# Tuning a nanobody against an integrating conjugative element protein

The starting design was a 115-residue nanobody directed at a TIGR03761 family integrating conjugative element protein from Gammaproteobacteria. None of these binders was made or assayed; structures and outcomes alike were computed.

Target sequence: MPGTTLFSDIRITLHTRVAARLWQAHPTGMLLCLALLRRLLRAEEADDPWAAHWLKQLRIRLNLIAHLLKQKNRRLDQAFASLPGAIHTTQVSNPSPTEFILPLALFSPPGSRLLQQLIDYDLLVRRTLLAWHLGLITQAEKRDFIATIPRLMLQVFSFVNRFRTTGVTRADVRANSPLAQMMAHKLGNLPKKMLAEIQRDDR

Starting nanobody: EVQLVESGGGLVQTGDSLRLSCAASGSVSRIYWAAWFRQAPGKQRELVARVDNNGNINYADFAKVRFTISRDTAKQTVYLQMSSLRPEDTAVYYCAVINIEDLYWGQGTQVTVSS

Modelled complex:
Amino acid sequence: MPGTTLFSDIRITLHTRVAARLWQAHPTGMLLCLALLRRLLRAEEADDPWAAHWLKQLRIRLNLIAHLLKQKNRRLDQAFASLPGAIHTTQVSNPSPTEFILPLALFSPPGSRLLQQLIDYDLLVRRTLLAWHLGLITQAEKRDFIATIPRLMLQVFSFVNRFRTTGVTRADVRANSPLAQMMAHKLGNLPKKMLAEIQRDDR
Amino acid sequence: EVQLVESGGGLVQTGDSLRLSCAASGSVSRIYWAAWFRQAPGKQRELVARVDNNGNINYADFAKVRFTISRDTAKQTVYLQMSSLRPEDTAVYYCAVINIEDLYWGQGTQVTVSS
């Protein structure tokens, strides 16, 4: 079955130092986070209810980042629309951008989304710097546009890194097994709605 | 199946040096990211150093001056050179590697630094 597993180097180019620093952030960074997301997905596929909960919370965090990227890009669209028609701009580019390499196997739906958001942030920063140099936004707007997304991405890295795979399942929760009790102690209680569904439903 | 084999741990005296090695058993596979972590008794596991396939290296603050992470790309082996060892460095040291397939962890090697 030669087409069932794909092996390839994927190259990502980031043009700003702030985006490159996120890739290399302490202590987790992008590569480890992508790998941990794959482990999280495998745990959910193996019926781990804490993994399912973690993935739901991750989606909420990624939705916030997506909203903020969209909001800030709209502000920049408005700023650039005010330029006289005789002025044409191109995207700001770093003459020596940073290239990062990762294996194709690390990709997953949430991982790909997070990676795309970092790439989108890199572009946002370039657009922000151009708008500021052209006098189209204030210094306060520039600082806000550059600083807000990294804080949220670092929180995503930390949140993913807190998860621990143990082989726990919904059956363990129904039985109140020692493993389920340990997971509740380590990662917190599952939401009450989820617990009710697990106890009522043995699907 | 990939297994990571750590070696080079042991009992040493304050001020000594040790070199830890981490290699995959079986066929050699490209390493995209590697790191050393350590865990002392009663403490959480903490990052010591990491390196990616671009050569970007990061160290924990306690390791910046005294420890050096490196890799041999031909052998796909990861090293941690530890110098000026202190009793506070006593811990189990773990290797972690991302290759073409997945993230793998080693079993750990004990480093004990006596006065």

Residues are numbered sequentially along each chain, not by an antibody scheme. CDR1 lay against the target's strand residues Asp9 and Ile101 to Pro103, and also reached helical Leu31 and Leu32. CDR2 hydrogen-bonded to the target backbone around Gln24 to Thr28 and at Glu99. CDR3 covered the target's helical Leu31, Leu32, Ala35 and Leu106 and formed salt bridges with Arg38 and Arg42.

Swaps always name nanobody residues. Each mutant was built on the baseline, the best design so far, and its swaps were carried forward only if it did better.

## 1. Asn54 to Gln and Ile100 to Thr

Asn54 in CDR2 hydrogen-bonded to the target's Glu99 backbone, and Ile100 in CDR3 packed against target Phe7 and Pro103. In this mutant, predicted recognition of the target was better, and it became the baseline. Gln54 kept the bond and added packing on target Ile101, while Thr100 only grazed Pro103 and Ala105. Glutamine's longer reach may have helped, but neither swap was tested alone.

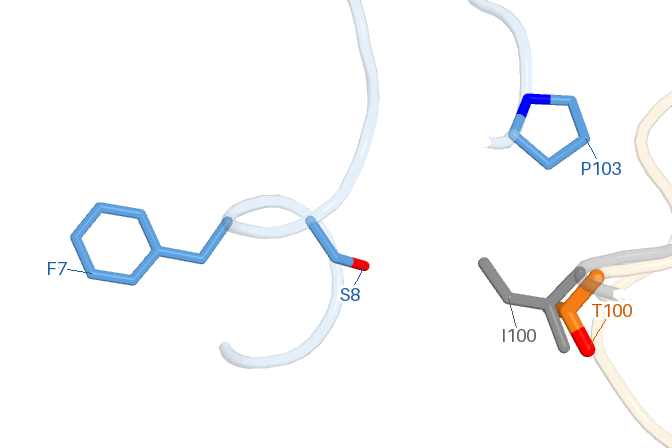
Ile100 to Thr near target Phe7, Ser8 and Pro103, with the old side chain gray, the new one orange and target residues blue. In every panel, a dashed line is a polar contact in that particular model; the text goes by what most predictions agree on, which may be fewer bonds.

## 2. Leu103 to Asn

Leu103 in CDR3 rested on the target's Leu32 and Ala35, its backbone bonding to Arg39. This mutant was dropped, with far worse predicted binding. No reliable bound arrangement emerged. A polar amide probably suited this nonpolar helix face poorly.

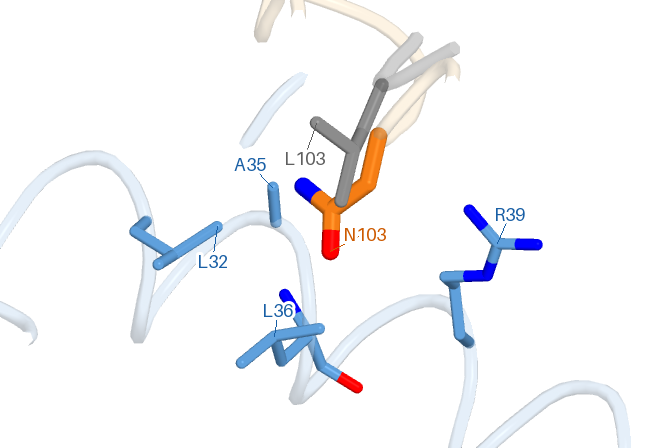
Leu103 to Asn, overlaid on the earlier design's pose, with target Leu32, Ala35, Leu36 and Arg39.

## 3. Glu101 to Asp

Glu101 in CDR3 made a backbone hydrogen bond to target Arg38. Set against the baseline, the mutant was an equivalent binder in the prediction. Asp101 kept that bond, which presumably did not depend on side-chain length.

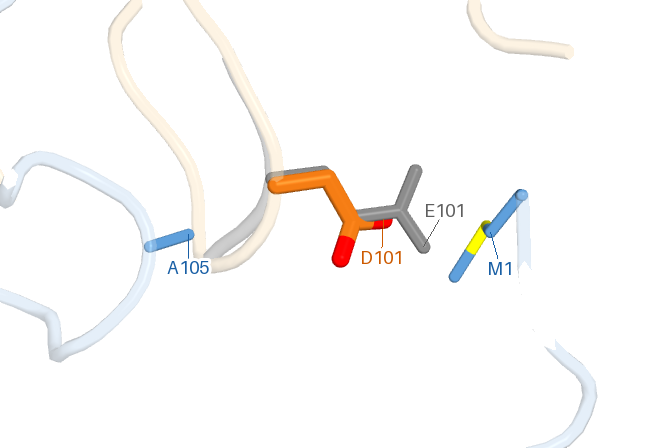
Glu101 to Asp, with target Met1 and Ala105.

## 4. Asn53 to Asp

Asn53 in CDR2 only brushed target Ile101. With aspartate there, the nanobody was expected to bind less readily. Asp53 packed against that isoleucine, while nanobody Tyr32 lost contact with target Leu102. Pressing a charge against a hydrocarbon side chain was likely costly.

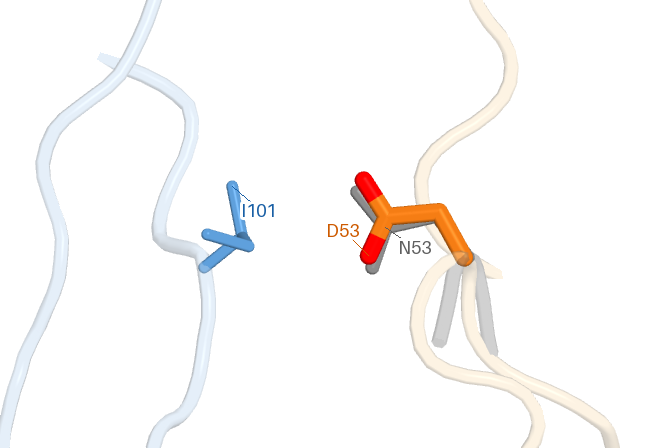
Asn53 to Asp beside target Ile101.

## 5. Arg30 to Tyr

Arg30 in CDR1 formed a salt bridge with target Asp9. In this mutant, modelled recognition was poorer. Tyr30 lay against target Pro2 and Phe7, and nanobody Tyr32 also reached Phe7, but the extra packing apparently could not repay the lost charge pair.

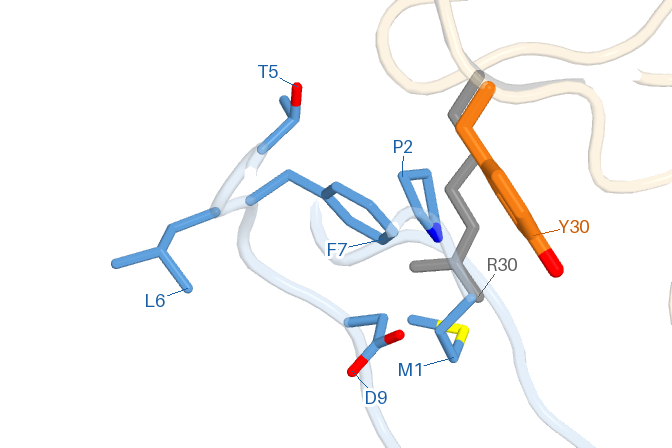
Arg30 to Tyr, with target residues including Pro2, Phe7 and Asp9.

## 6. Tyr32 to Phe and Asp102 to Asn

Tyr32 in CDR1 hydrogen-bonded to target Asp9 and packed on Asp9, Ile101, Leu102 and Pro103. Asp102 in CDR3 paired with target Arg38 and Arg42. The mutant was discarded, its computed binding far worse. Phe32 preserved the packing but lacked the hydroxyl for the bond, and Asn102 replaced the salt bridges with a hydrogen bond to Arg42. Either loss, or both, could have been responsible.

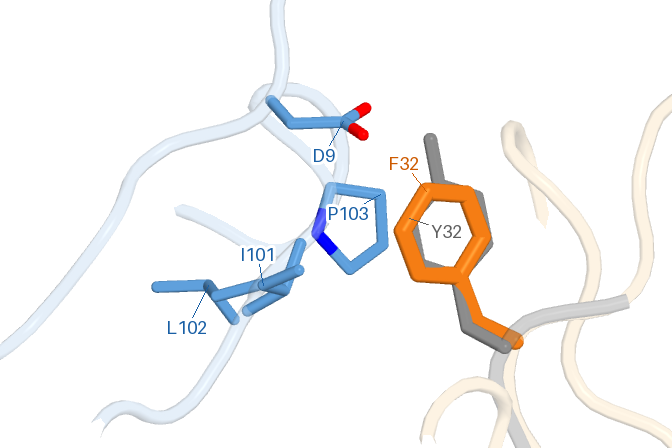
Tyr32 to Phe, with target Asp9, Ile101, Leu102 and Pro103.

## 7. Trp33 to Phe

Trp33 in CDR1 covered target Leu31 and Leu32. Compared with the baseline, the mutant was predicted to be a weaker binder. Phe33 touched the same leucines, so the contacts offered no clear explanation; its smaller ring may have covered them less fully.

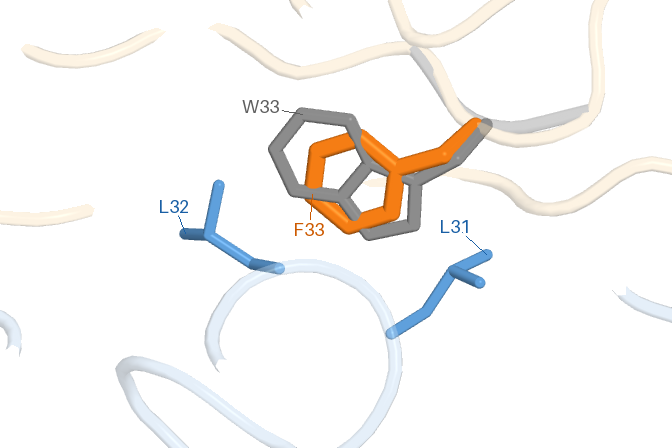
Trp33 to Phe against target Leu31 and Leu32.

## 8. Asn53 to Ile

Asn53 still made only glancing contact with target Ile101. With this swap, the nanobody was predicted to bind more readily, and the mutant became the baseline. Ile53 packed on that isoleucine. Aspartate had reached it too and fared worse, suggesting that the contact needed to be nonpolar. Nanobody Arg45 also ceased to sit near the like-charged target Arg164, but so it had in the poorer mutants 4 and 5.

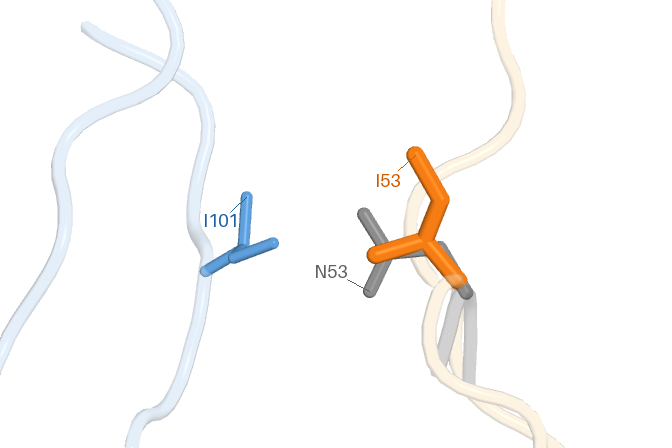
Asn53 to Ile beside target Ile101.

## 9. Asn58 to Tyr

Asn58 in CDR2 hydrogen-bonded to target His26. In this mutant, predicted recognition was essentially intact. Tyr58 packed against the histidine instead, and nanobody Arg50 traded its bond to the target's Pro27 backbone for packing on Gln24. Gains and losses seemed to cancel.

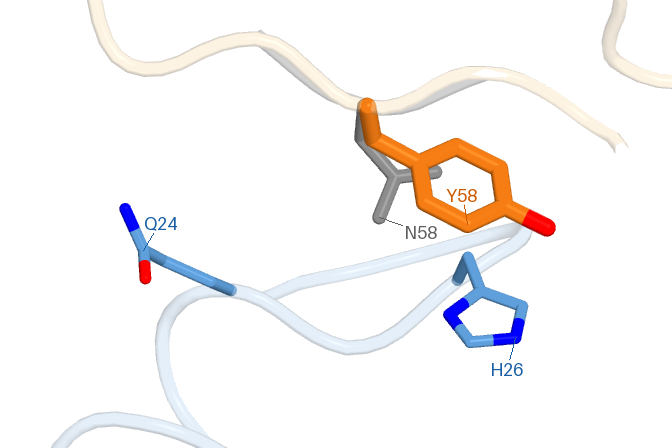
Asn58 to Tyr, with target Gln24 and His26.

## 10. Tyr32 to Lys and Tyr59 to Leu

Tyr32 bridged target Asp9 and the Ile101 to Pro103 stretch, whereas Tyr59 in CDR2 just skimmed target His26. The mutant was set aside, with far worse binding predicted. It had no dependable pose. Losing Tyr32's ring was the likelier cause, given its broader contacts, though the swaps were not separated.

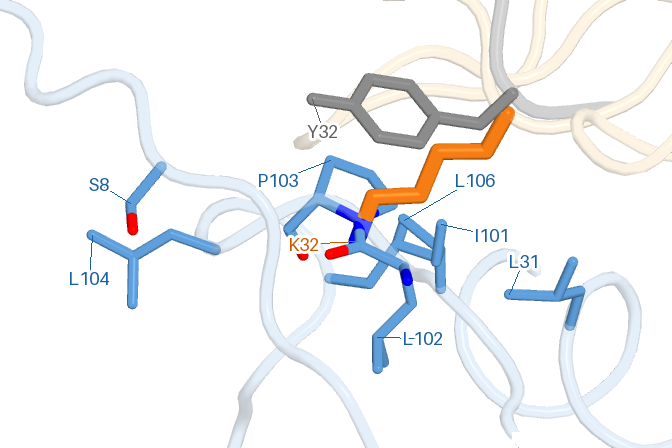
Tyr32 to Lys, overlaid on the earlier design's pose, with target residues including Ile101, Leu102 and Pro103.

## 11. Glu101 to Arg and Leu103 to Glu

Glu101 held target Arg38 through its backbone, and Leu103 lay on target Leu32 and Ala35. Against the baseline, the mutant was a far weaker binder in the model. Arg101 retained the backbone bond. Glu103 kept the packing and gained a salt bridge and backbone bond to target Arg39, while several CDR2 contacts disappeared. A charge on the nonpolar patch would fit mutant 2's result, but Arg101 might also have been unwelcome near the target's arginines.

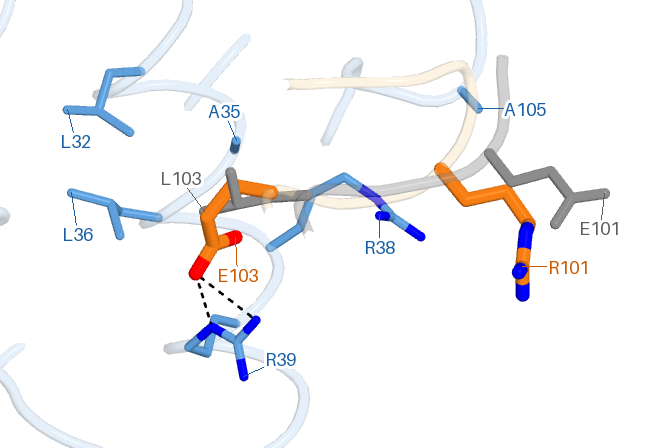
Leu103 to Glu and Glu101 to Arg, with target residues including Leu32, Ala35, Arg38 and Arg39.

## 12. Tyr32 to Val and Tyr104 to Arg

Tyr32 spanned target Asp9 and Ile101 to Pro103; Tyr104 in CDR3 had no lasting target contact. The nanobody was now expected to bind far less readily. Val32 reached only Pro103, and Arg104 found no steady partner. Nanobody Asp102 gained a salt bridge with target Arg39, but Leu103 left target Ala35. Valine was probably too small, although an indirect effect of Arg104 remained possible.

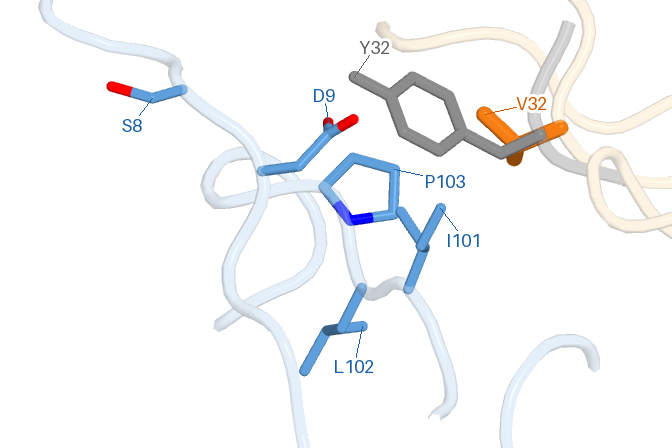
Tyr32 to Val, with target Ser8, Asp9, Ile101, Leu102 and Pro103.

## 13. Glu101 to Ile

Glu101 engaged target Arg38 only through its backbone. In this mutant, computed recognition was about the same. The isoleucine preserved that bond, so a negative charge appeared unnecessary here. Nanobody Gln54 lost a bond to the backbone of the target's own Ile101, without evident cost.

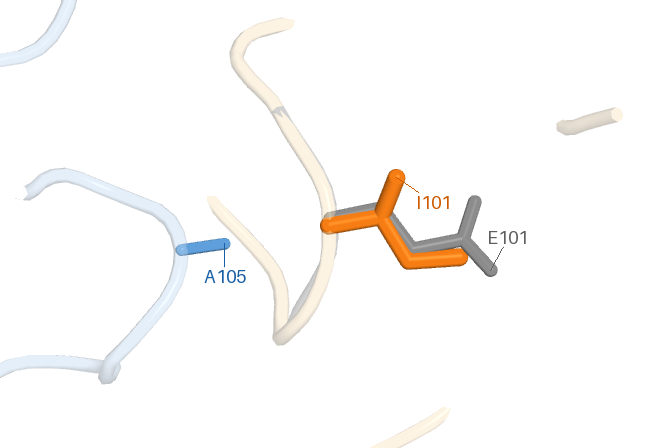
Glu101 to Ile near target Ala105.

## 14. Tyr32 to Asp and Asn58 to Asp

Tyr32 bonded to target Asp9 and covered Ile101 to Pro103, while Asn58 bonded to target His26. This mutant was dropped, its predicted binding far worse. Asp58 kept its bond and packed on His26, but Asp32 touched only Pro103. Nanobody Asp102 also lost its salt bridge to target Arg38, and CDR2 contacts shifted. Lost ring packing and repulsion from Asp9 were plausible causes, though Asp58 could have contributed.

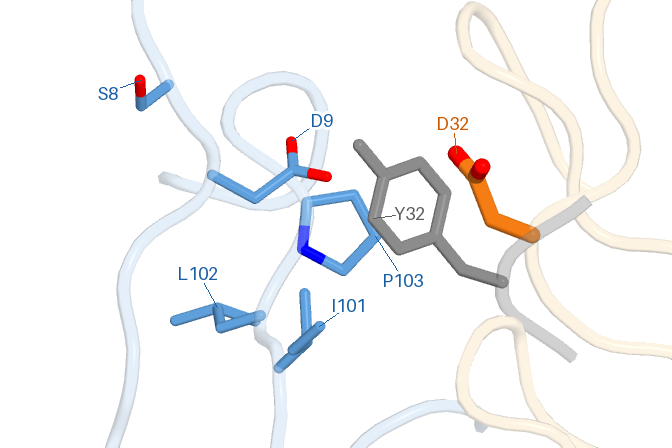
Tyr32 to Asp, with target Ser8, Asp9, Ile101, Leu102 and Pro103.

## 15. Ser29 to Gly and Thr100 to Ala

Ser29 in CDR1 had no persistent target contact, and Thr100 grazed target Pro103 and Ala105. The mutant was predicted to be on a par with the baseline. Gly29 stayed clear and Ala100 made the same light contacts, suggesting that neither side chain had contributed much.

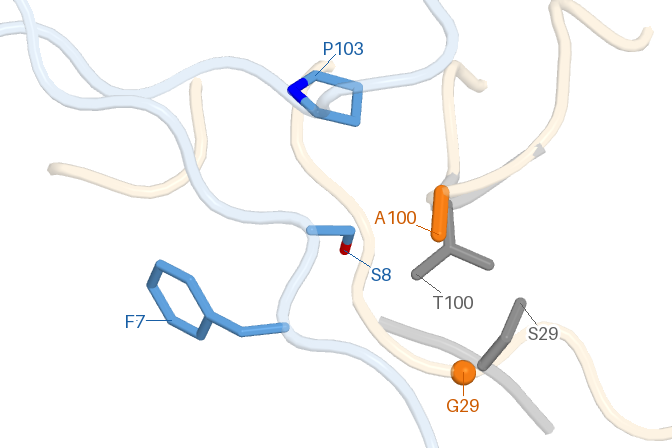
Thr100 to Ala and Ser29 to Gly, with target Phe7, Ser8 and Pro103.

## 16. Asn99 to Arg

Asn99 in CDR3 lightly touched target Pro103. With arginine there, the nanobody was modelled as binding less readily. Arg99 made the same faint contact, and nanobody Asn58 lost its bond to target His26. These contacts left the decline largely unexplained.

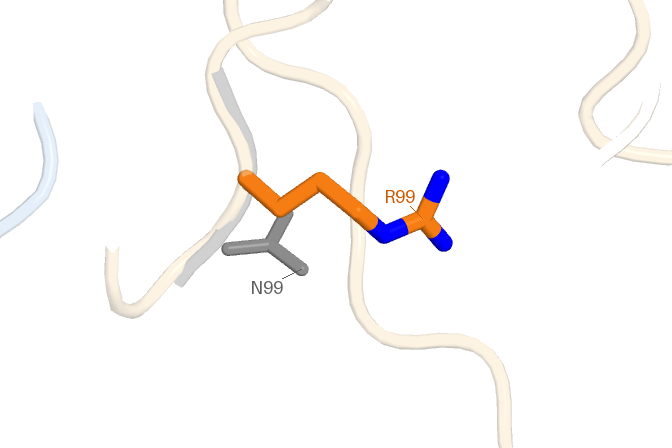
Asn99 to Arg, with no target residue near enough to be drawn.

## 17. Ile98 to Thr

Ile98 in CDR3 nestled against target Leu31, Ala35 and Leu106. In this mutant, predicted recognition was far poorer, and no trustworthy pose was found. Threonine is similarly branched but smaller and polar, and probably could not fill this hydrophobic spot.

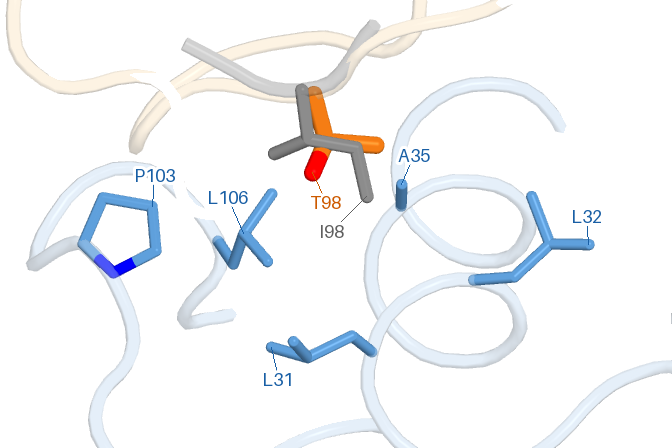
Ile98 to Thr, overlaid on the earlier design's pose, with target Leu31, Leu32, Ala35, Pro103 and Leu106.

## What this target wants from a binder

The best design was mutant 8, carrying Asn53 to Ile, Asn54 to Gln and Ile100 to Thr. Its interface was confidently modelled, and its predicted binding was far better than that of the starting design.

Final nanobody: EVQLVESGGGLVQTGDSLRLSCAASGSVSRIYWAAWFRQAPGKQRELVARVDIQGNINYADFAKVRFTISRDTAKQTVYLQMSSLRPEDTAVYYCAVINTEDLYWGQGTQVTVSS

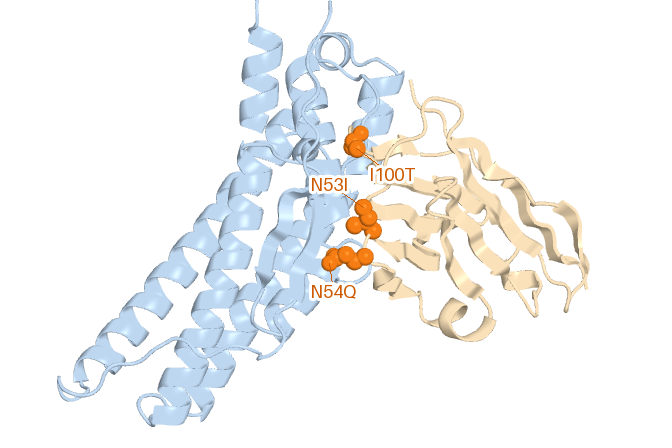
The final complex, with the target pale blue, the nanobody pale orange and side chains differing from the start as orange spheres.

The predictions favored hydrophobic side chains on the target's helical patch of Leu31, Leu32, Ala35 and Leu106, supplied by nanobody Ile98, Leu103 and the large ring of Trp33. They also favored nonpolar Ile53 against target Ile101, with Gln54 alongside, though glutamine's contribution was never isolated.

Around these patches, the favored designs kept nanobody Arg30 opposite target Asp9, and Asp102 opposite target Arg38 and Arg42. Tyr32 supplied both a ring and a hydroxyl; every mutant lacking it fared far worse, although each carried a second swap. Nanobody Arg50, which bonded to the target backbone around Gln24, was never varied.

Nanobody positions 29, 58, 100 and 101 tolerated some change. The predictions argued against polar residues at 98 or 103, a negative charge at 53, a smaller ring at 33, arginine at 99, and trading the salt bridge at 30 for packing.